User: Which surface does this 77-residue minibinder cover? Its target is the putative host cell surface-exposed lipoprotein Ltp-like HTH region domain-containing protein from Actinomycetes.

Target: MADPSVQLTGVVTSIEEHSEPNVHALSGPMVPLEPALTASQRNAVRTAKGYLDYTAFSRQGLIQQLAYEGFSTADATFAVDSITVDWNAQAAKAAKAYLDYSGFSRSGLIGQLEYEGYTPAQAAYGATAAGL

Starting binder: GLREEFKRIANGIGNEEARRSLLEFIEKIKRGEVSSWMAIEIFAAHIRLDYPEVPDETIERLRDLAIRLHKEVLAAQ

Backbone model:
């Protein structure tokens, strides 16, 4: 489990430890491993992973897409930041896809990636990784 | 053409909201209102996630047609 999901939302009472570390997965969920996560936060994480499985996103672009799905900005931000994502790899993936779609100069591709929400460093990384 | 084939496939989808969303999207592409390829990819992902009863194969065909129409619209500018 991601450490942030436990640390960010784990404080419910001053004493608590009824979780069972060695419970078999076949028994199903007996105690939430992430007791502080809300259903909305869990759904936002699942939705973010679903989008990433389909196509590349910048961090801001993914947060915006979750807001479009109806998640609060707070839940969308939490979800995206709780997933381990290599944003440079995402920029490279997007850059390669853009070049398969159309031709770009290096500066044009960087501009397009920044428009999609990649940071300048990520956009530069992506353009270089795509061969520009 | 590409727009008509897209609409024919979309009209075969039973979910009314998915169908309406798809028909609206292809018209945006035709009108030049879709600014980037990434918007098409995100829209396809949205349909897949929000209307899971639409077969993945159907979504991939619609995506491919949308991308090809978008290229035609850009080339005509």
């Amino acid at each position: 489990m991601a450490d942030p999901s436990v640390q960010l939302t784990g404080v419910v009472t001053s004493i608590e430890e009824h979780s069972e570390p060695n419970v078999h997965a076949l028994s199903g969920p007996m105690v939430p491993l992430e007791p502080a996560l809300t259903a909305s936060q869990r759904n936002a994480v699942r939705t973010a992973k679903g989008y990433l499985d389909y196509t590349a996103f910048s961090r801001q672009g993914l947060i915006q897409q979750l807001a479009y799905e109806g998640f609060s900005t707070a839940d969308a931000t939490f979800a995206v930041d709780s997933i381990t994502v290599d944003w440079n790899a995402q920029a490279a993936k997007a850059a390669k896809a853009y070049l398969d779609y159309s031709g770009f100069s290096r500066s044009g591709l960087i501009g397009q990636l920044e428009y999609e929400g990649y940071t300048p460093a990520q956009a530069a990384y992506g353009a270089t990784a795509a061969g520009l | 053409g590409l727009r008509e084939e897209f609409k024919r496939i979309a009209n075969g989808i039973g979910n009314e909201e998915a169908r309406r969303s798809l028909l609206e999207f292809i018209e945006k592409i035709k009108r030049g209102e879709v600014s980037s390829w990434m918007a098409i990819e995100i829209f396809a992902a949205h349909i897949r996630l929000d209307y899971p009863e639409v077969p993945d194969e159907t979504i991939e065909r619609l995506r491919d047609l949308a991308i090809r129409l978008h290229k035609e619209v850009l080339a005509a500018q």

Advisor: It covers a mostly helical, tyrosine-rich face. The binder's third helix lies across target Y51, Y54, F57 and Y98, near the acidic E69 and E116, while its fourth helix meets target Y101. All structures and binding effects described here are computed predictions, not laboratory measurements.

User: What happens in the first step, S36→T with H70→Y?

Advisor: The pair comes out far behind in the prediction. Beforehand, binder S36 only grazes target Y98, Q112 and E116, and binder H70 hydrogen-bonds to target Y101. The variant cannot be placed reliably, so there are no new contacts to interpret. The start remains the working design.

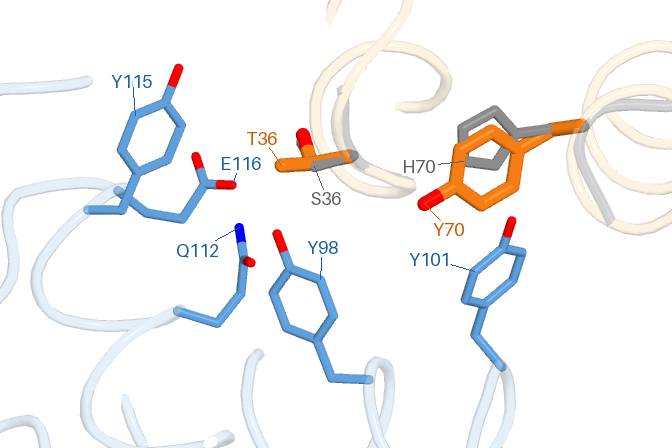
S36→T and H70→Y overlaid on the earlier pose, with old side chains gray, new ones orange, and target residues including Y98, Y101 and E116 blue. Dashes in these pictures mark polar contacts in a single prediction; the text counts only contacts that most of the models share.

User: What about D50→H?

Advisor: It is expected to be a stronger binder and becomes the working design. The aspartate sits near target E69, negative beside negative, whereas histidine rests against E69 and hydrogen-bonds to it. Binder H46 also gains a hydrogen bond to target Y51. Exchanging repulsion for a polar partnership probably explains the gain.

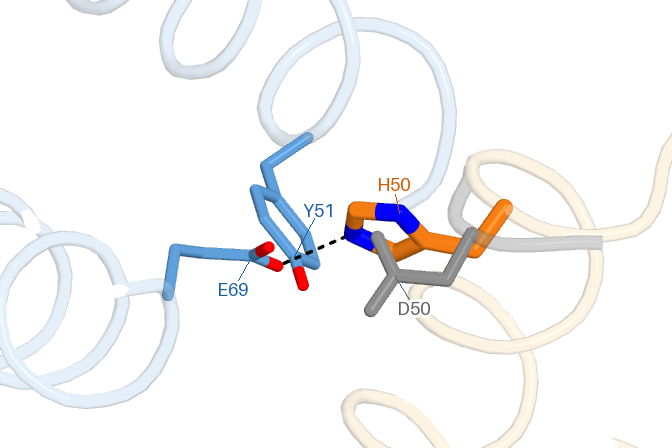
D50→H beside target Y51 and E69.

User: And M38→L with R48→I?

Advisor: This variant underperforms in silico. Binder M38 touches target Y98 and E116, but leucine keeps only E116. Position 48 meets target Y54 with either side chain. Losing the aromatic contact may matter, though neither mutation is tested alone.

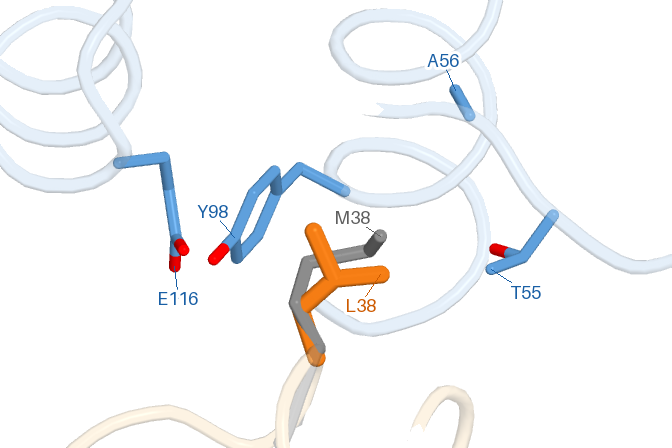
M38→L near target Y98 and E116.

User: How does I42→Y fare?

Advisor: It comes out level and is not kept. Isoleucine contacts target F57 and Q65; tyrosine contacts F57 and T55 and hydrogen-bonds to E116. Other contacts appear, including a salt bridge from binder R48 to target D53, yet they bring no predicted advantage.

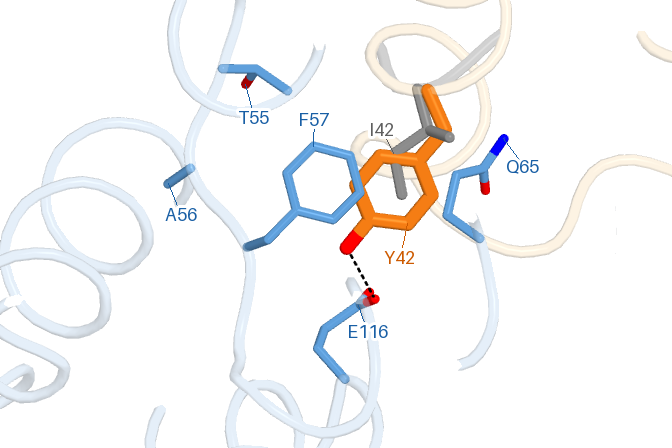
I42→Y among target T55, F57, Q65 and E116.

User: What does A45→I do?

Advisor: The result is expected to be a weaker binder. Alanine, in the third helix, sits against target Y51 and Y54. Isoleucine keeps both and reaches T55, but its branched bulk may fit poorly where the helix approaches the target closely.

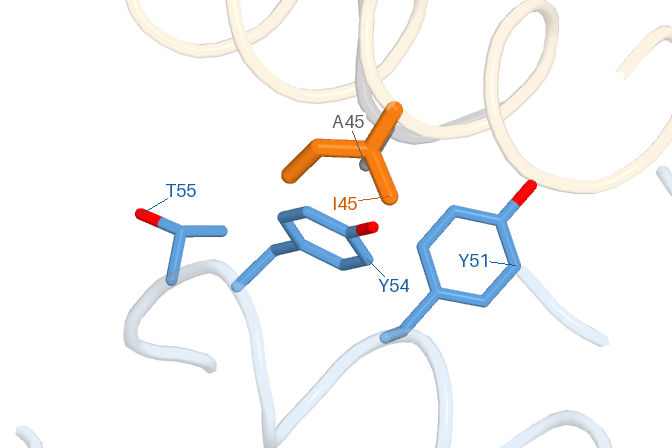
A45→I beside target Y51, Y54 and T55.

User: And A45→I together with H46→W?

Advisor: That also comes out behind the working design. Binder I45 again adds target T55. Binder H46 hydrogen-bonds to target Y51 and E69, whereas tryptophan loses both bonds and leans on Y68, and the binder shifts. The lost bonds could hurt, but A45→I is already unfavorable alone, so tryptophan's share is unclear.

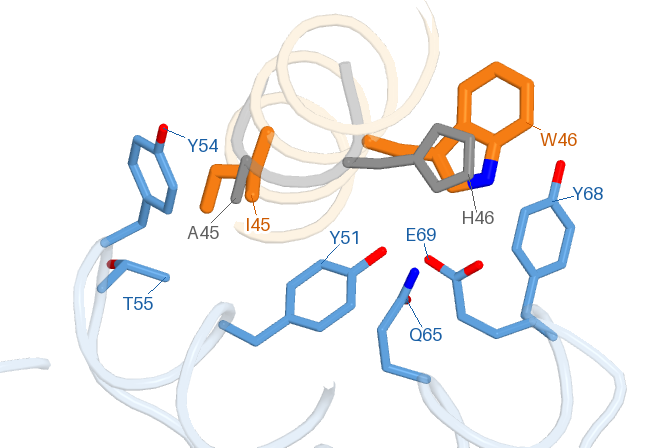
H46→W and A45→I with target Y51, Y54, Y68 and E69.

User: What comes of W37→I?

Advisor: It outperforms in silico and joins H50 in the working design. Tryptophan touches target A97, Y98 and Y101; isoleucine retains the two tyrosines. Binder M38 gains target A56, and binder R63 replaces H70 in hydrogen-bonding to target Y101. A smaller hydrophobic side chain may let its neighbors settle better.

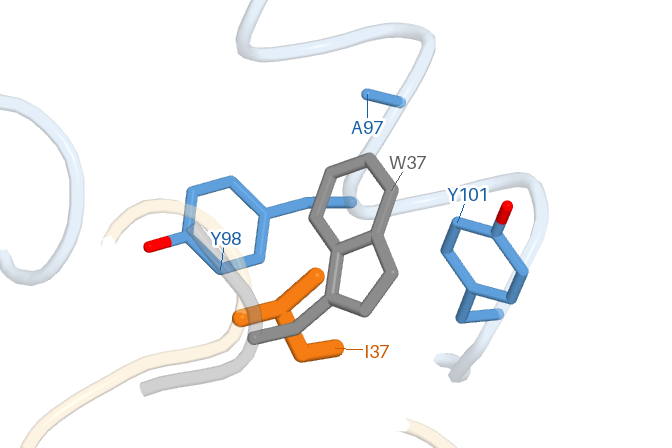
W37→I against target A97, Y98 and Y101.

User: What about I37→E at the same position?

Advisor: A much weaker binder is expected. Glutamate keeps target Y101 but loses Y98. Binder R63 also loses its hydrogen bond to Y101, although binder E41 now touches that residue. The likely cost is placing a charge, which prefers water, against aromatic rings.

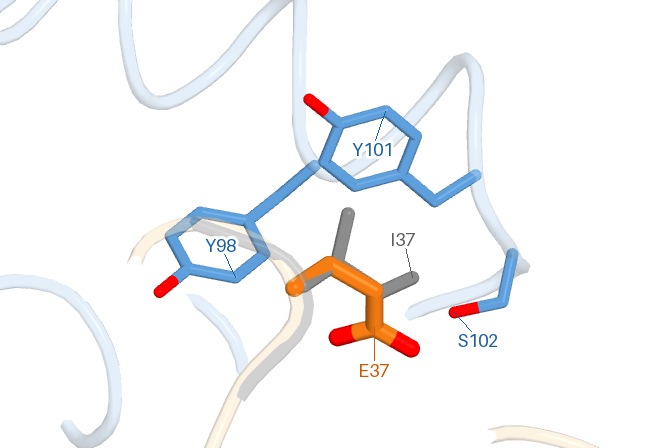
I37→E near target Y98, Y101 and S102, with the old binder overlaid on the new pose.

User: How about H50→K?

Advisor: It comes out behind in the prediction. Histidine touches and hydrogen-bonds to target E69, while lysine finds no lasting partner. An opposite charge is apparently not enough, perhaps because the flexible lysine holds its position less well than the compact ring.

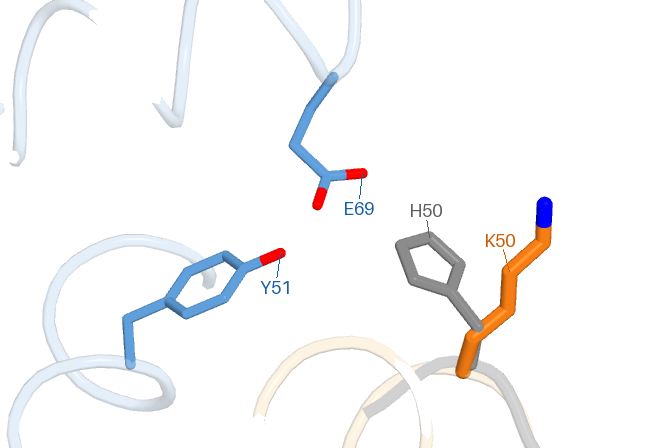
H50→K near target Y51 and E69.

User: What happens with L49→E and I67→K?

Advisor: Together they underperform badly in silico. Binder L49 lies on target G50, Y51 and Y54, and binder I67 on target Y101, but the variant has no dependable placement. Both mutations put charge at hydrophobic contacts, and either could be responsible.

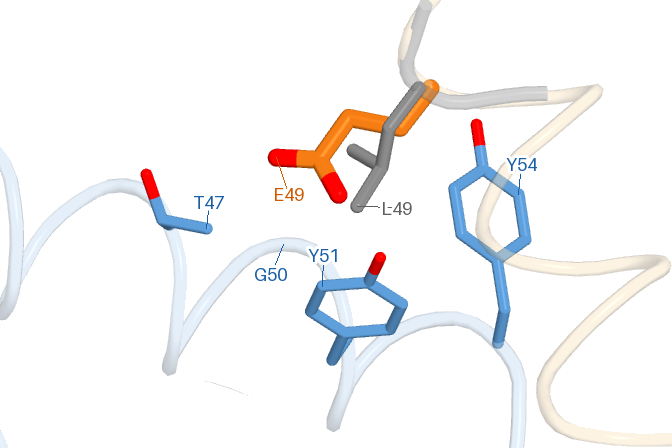
L49→E overlaid on the earlier pose, beside target G50, Y51 and Y54.

User: And S35→D with I42→K?

Advisor: The prediction is essentially unchanged, and neither is kept. Binder S35, in a loop, touches target Y115, and aspartate adds a hydrogen bond there. Lysine at 42 keeps target F57 and trades Q65 for a salt bridge with E116. These polar gains may only repay the cost of shedding water.

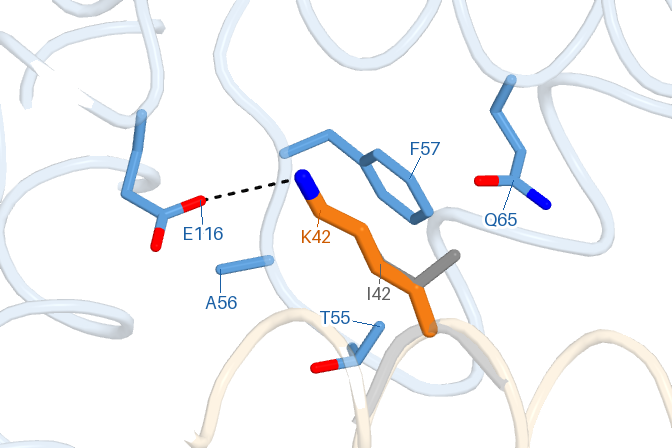
I42→K among target F57, Q65 and E116.

User: What does L49→P do?

Advisor: It is expected to be a far weaker binder. Leucine covers target G50, Y51 and Y54; with proline, no trustworthy bound arrangement emerges. Proline lacks both leucine's reach and a backbone hydrogen-bond donor, so it probably disturbs the third helix as well as the contact.

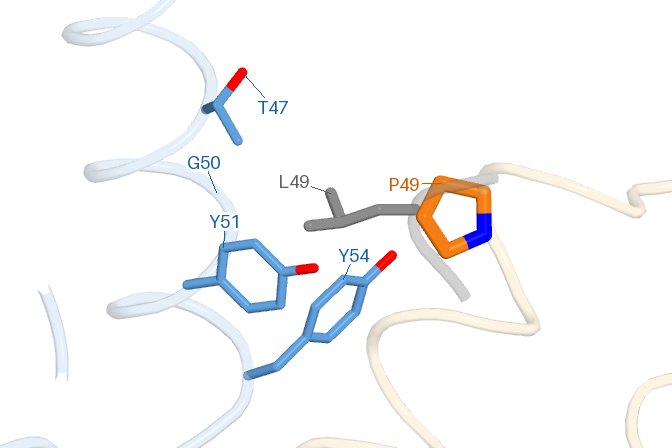
L49→P beside target T47, G50, Y51 and Y54.

User: How does S35→D fare with R48→K?

Advisor: This step ties with the working design, which stays as it is. Binder D35 hydrogen-bonds to target Y115 where serine rests against it, and lysine meets target Y54 as arginine does. Binder A44 gains Y54, and binder R63 moves its hydrogen bond from target Y101 to Y54, apparently an even exchange.

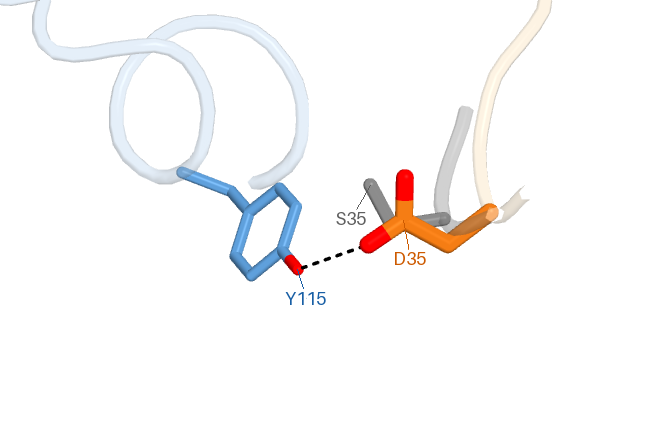
S35→D beside target Y115.

User: And I42→P?

Advisor: That falls far behind in the prediction. Proline keeps target F57 but loses Q65, and binder M38 loses target A56. New contacts from binder S36 to target Y98 and binder H46 to target Y68 do not compensate. Since tyrosine and lysine are tolerated here, helix distortion is the likely cause.

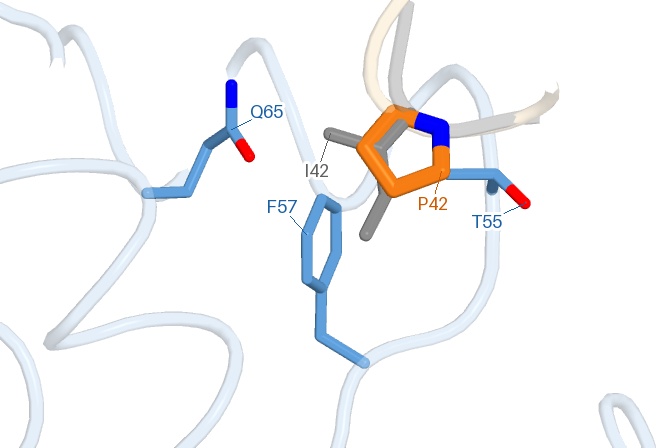
I42→P near target T55, F57 and Q65.

User: What about I67→V?

Advisor: Predicted binding is about the same, and isoleucine stays. Both side chains reach target Y101 from the fourth helix, suggesting that isoleucine's extra carbon contributes little.

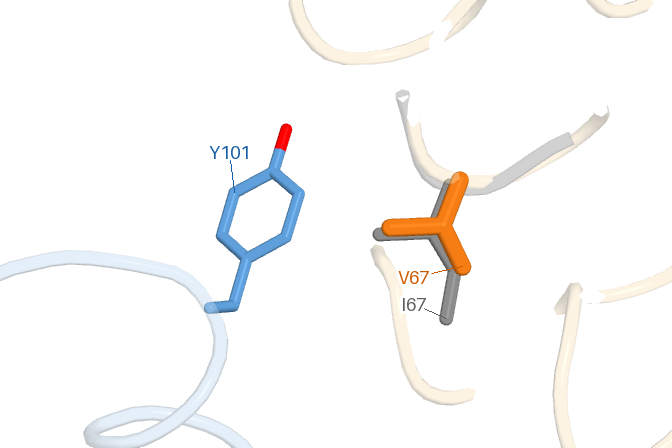
I67→V against target Y101.

User: What comes of I42→Y with K71→L?

Advisor: The pair comes out ahead in the prediction, and both enter the working design. Tyrosine keeps target F57 and exchanges Q65 for T55. Binder K71 hydrogen-bonds to the backbone of target Y101, whereas leucine nestles against that residue. Binder A44 and I59 gain target Y54, and binder E41 bonds to target T55, while binder R63 loses its bond to Y101. I42→Y alone is neutral in an earlier design, which hints at leucine or the combination without settling it.

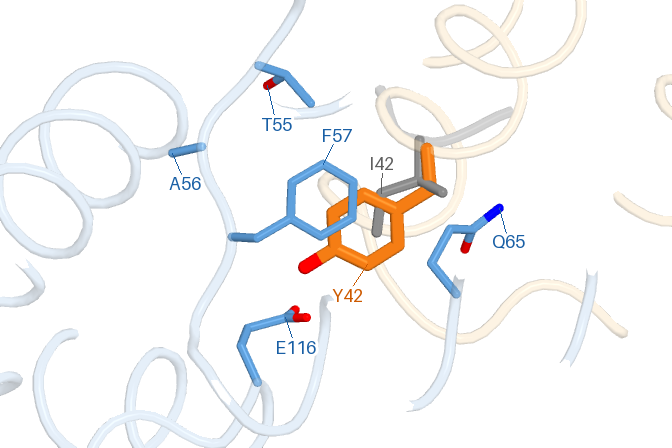
I42→Y beside target T55, F57 and Q65.

User: And Y42→K from there?

Advisor: It draws level in silico, so tyrosine stays. Lysine keeps target F57, loses T55 and forms a salt bridge with E116. The binder shifts, its M38 reaching target A94 while its A44, I59 and R63 stop packing against target Y54. The gains and losses may cancel.

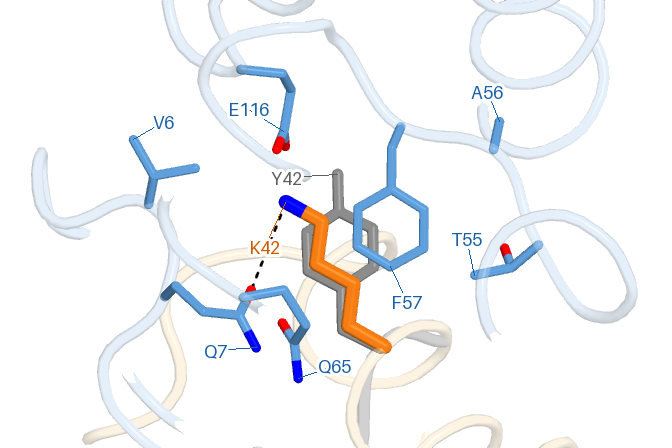
Y42→K near target T55, F57 and E116, with the old binder overlaid on the new pose.

User: How about M38→Q with L49→K?

Advisor: This variant underperforms by a wide margin in silico. Binder M38 contacts target Y98 and E116, and binder L49 target G50 and Y51; after the mutations, the binder's position is uncertain. Making both side chains polar plausibly spoils their fit against the tyrosines, though their effects cannot be separated.

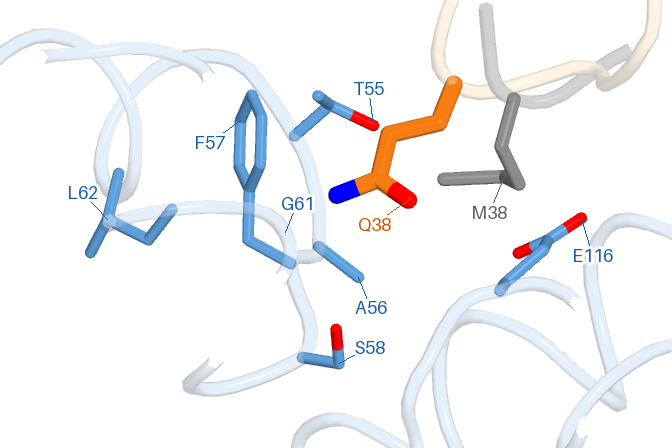
M38→Q near target T55, A56, F57 and E116.

User: What does D64→F do?

Advisor: A weaker binder is expected, so it is dropped. Aspartate hydrogen-bonds to target Y101, which phenylalanine only brushes. Binder R63 picks up a bond to Y101, but along with A44 and I59 it loses its packing on target Y54. The ring seems to offer little in return for the polar contact.

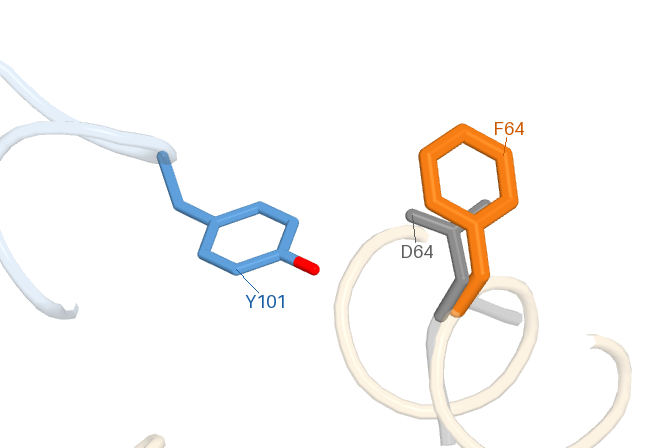
D64→F beside target Y101.

User: Which design is best overall?

Advisor: The one carrying W37→I, I42→Y, D50→H and K71→L. It comes out far ahead of the start, with a confidently predicted interface.

Final binder: GLREEFKRIANGIGNEEARRSLLEFIEKIKRGEVSSIMAIEYFAAHIRLHYPEVPDETIERLRDLAIRLHLEVLAAQ

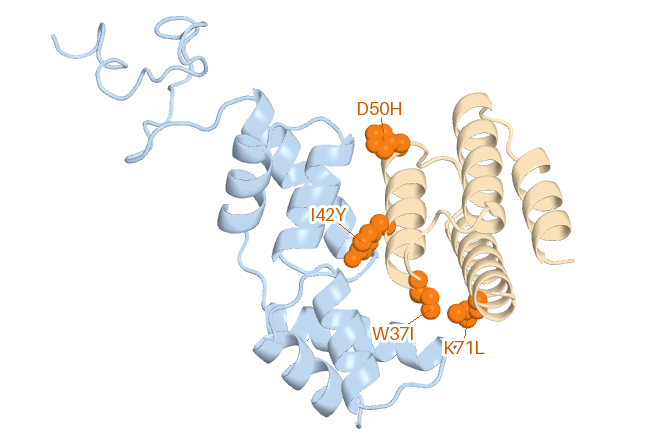
The final complex, with the target pale blue, the binder pale orange and side chains that differ from the start as orange spheres.

User: So what does this target want from a binder?

Advisor: The predictions favor hydrophobic side chains against its tyrosines: binder I37 and M38 on target Y98, a small A45 on Y51 and Y54, L49 on G50 and Y51, and I67 or V67 on Y101, alongside L71. They also favor well-placed polar partners, with binder H46 and H50 bonding to target E69 and binder D64 to target Y101. Binder position 42, beside target F57, accepts isoleucine, tyrosine or lysine.

On the binder, they disfavor proline at 42 or 49, glutamate at 37, aspartate or lysine at 50, isoleucine at 45 and phenylalanine at 64. Charge at 49 also looks risky, although that evidence comes only from paired mutations.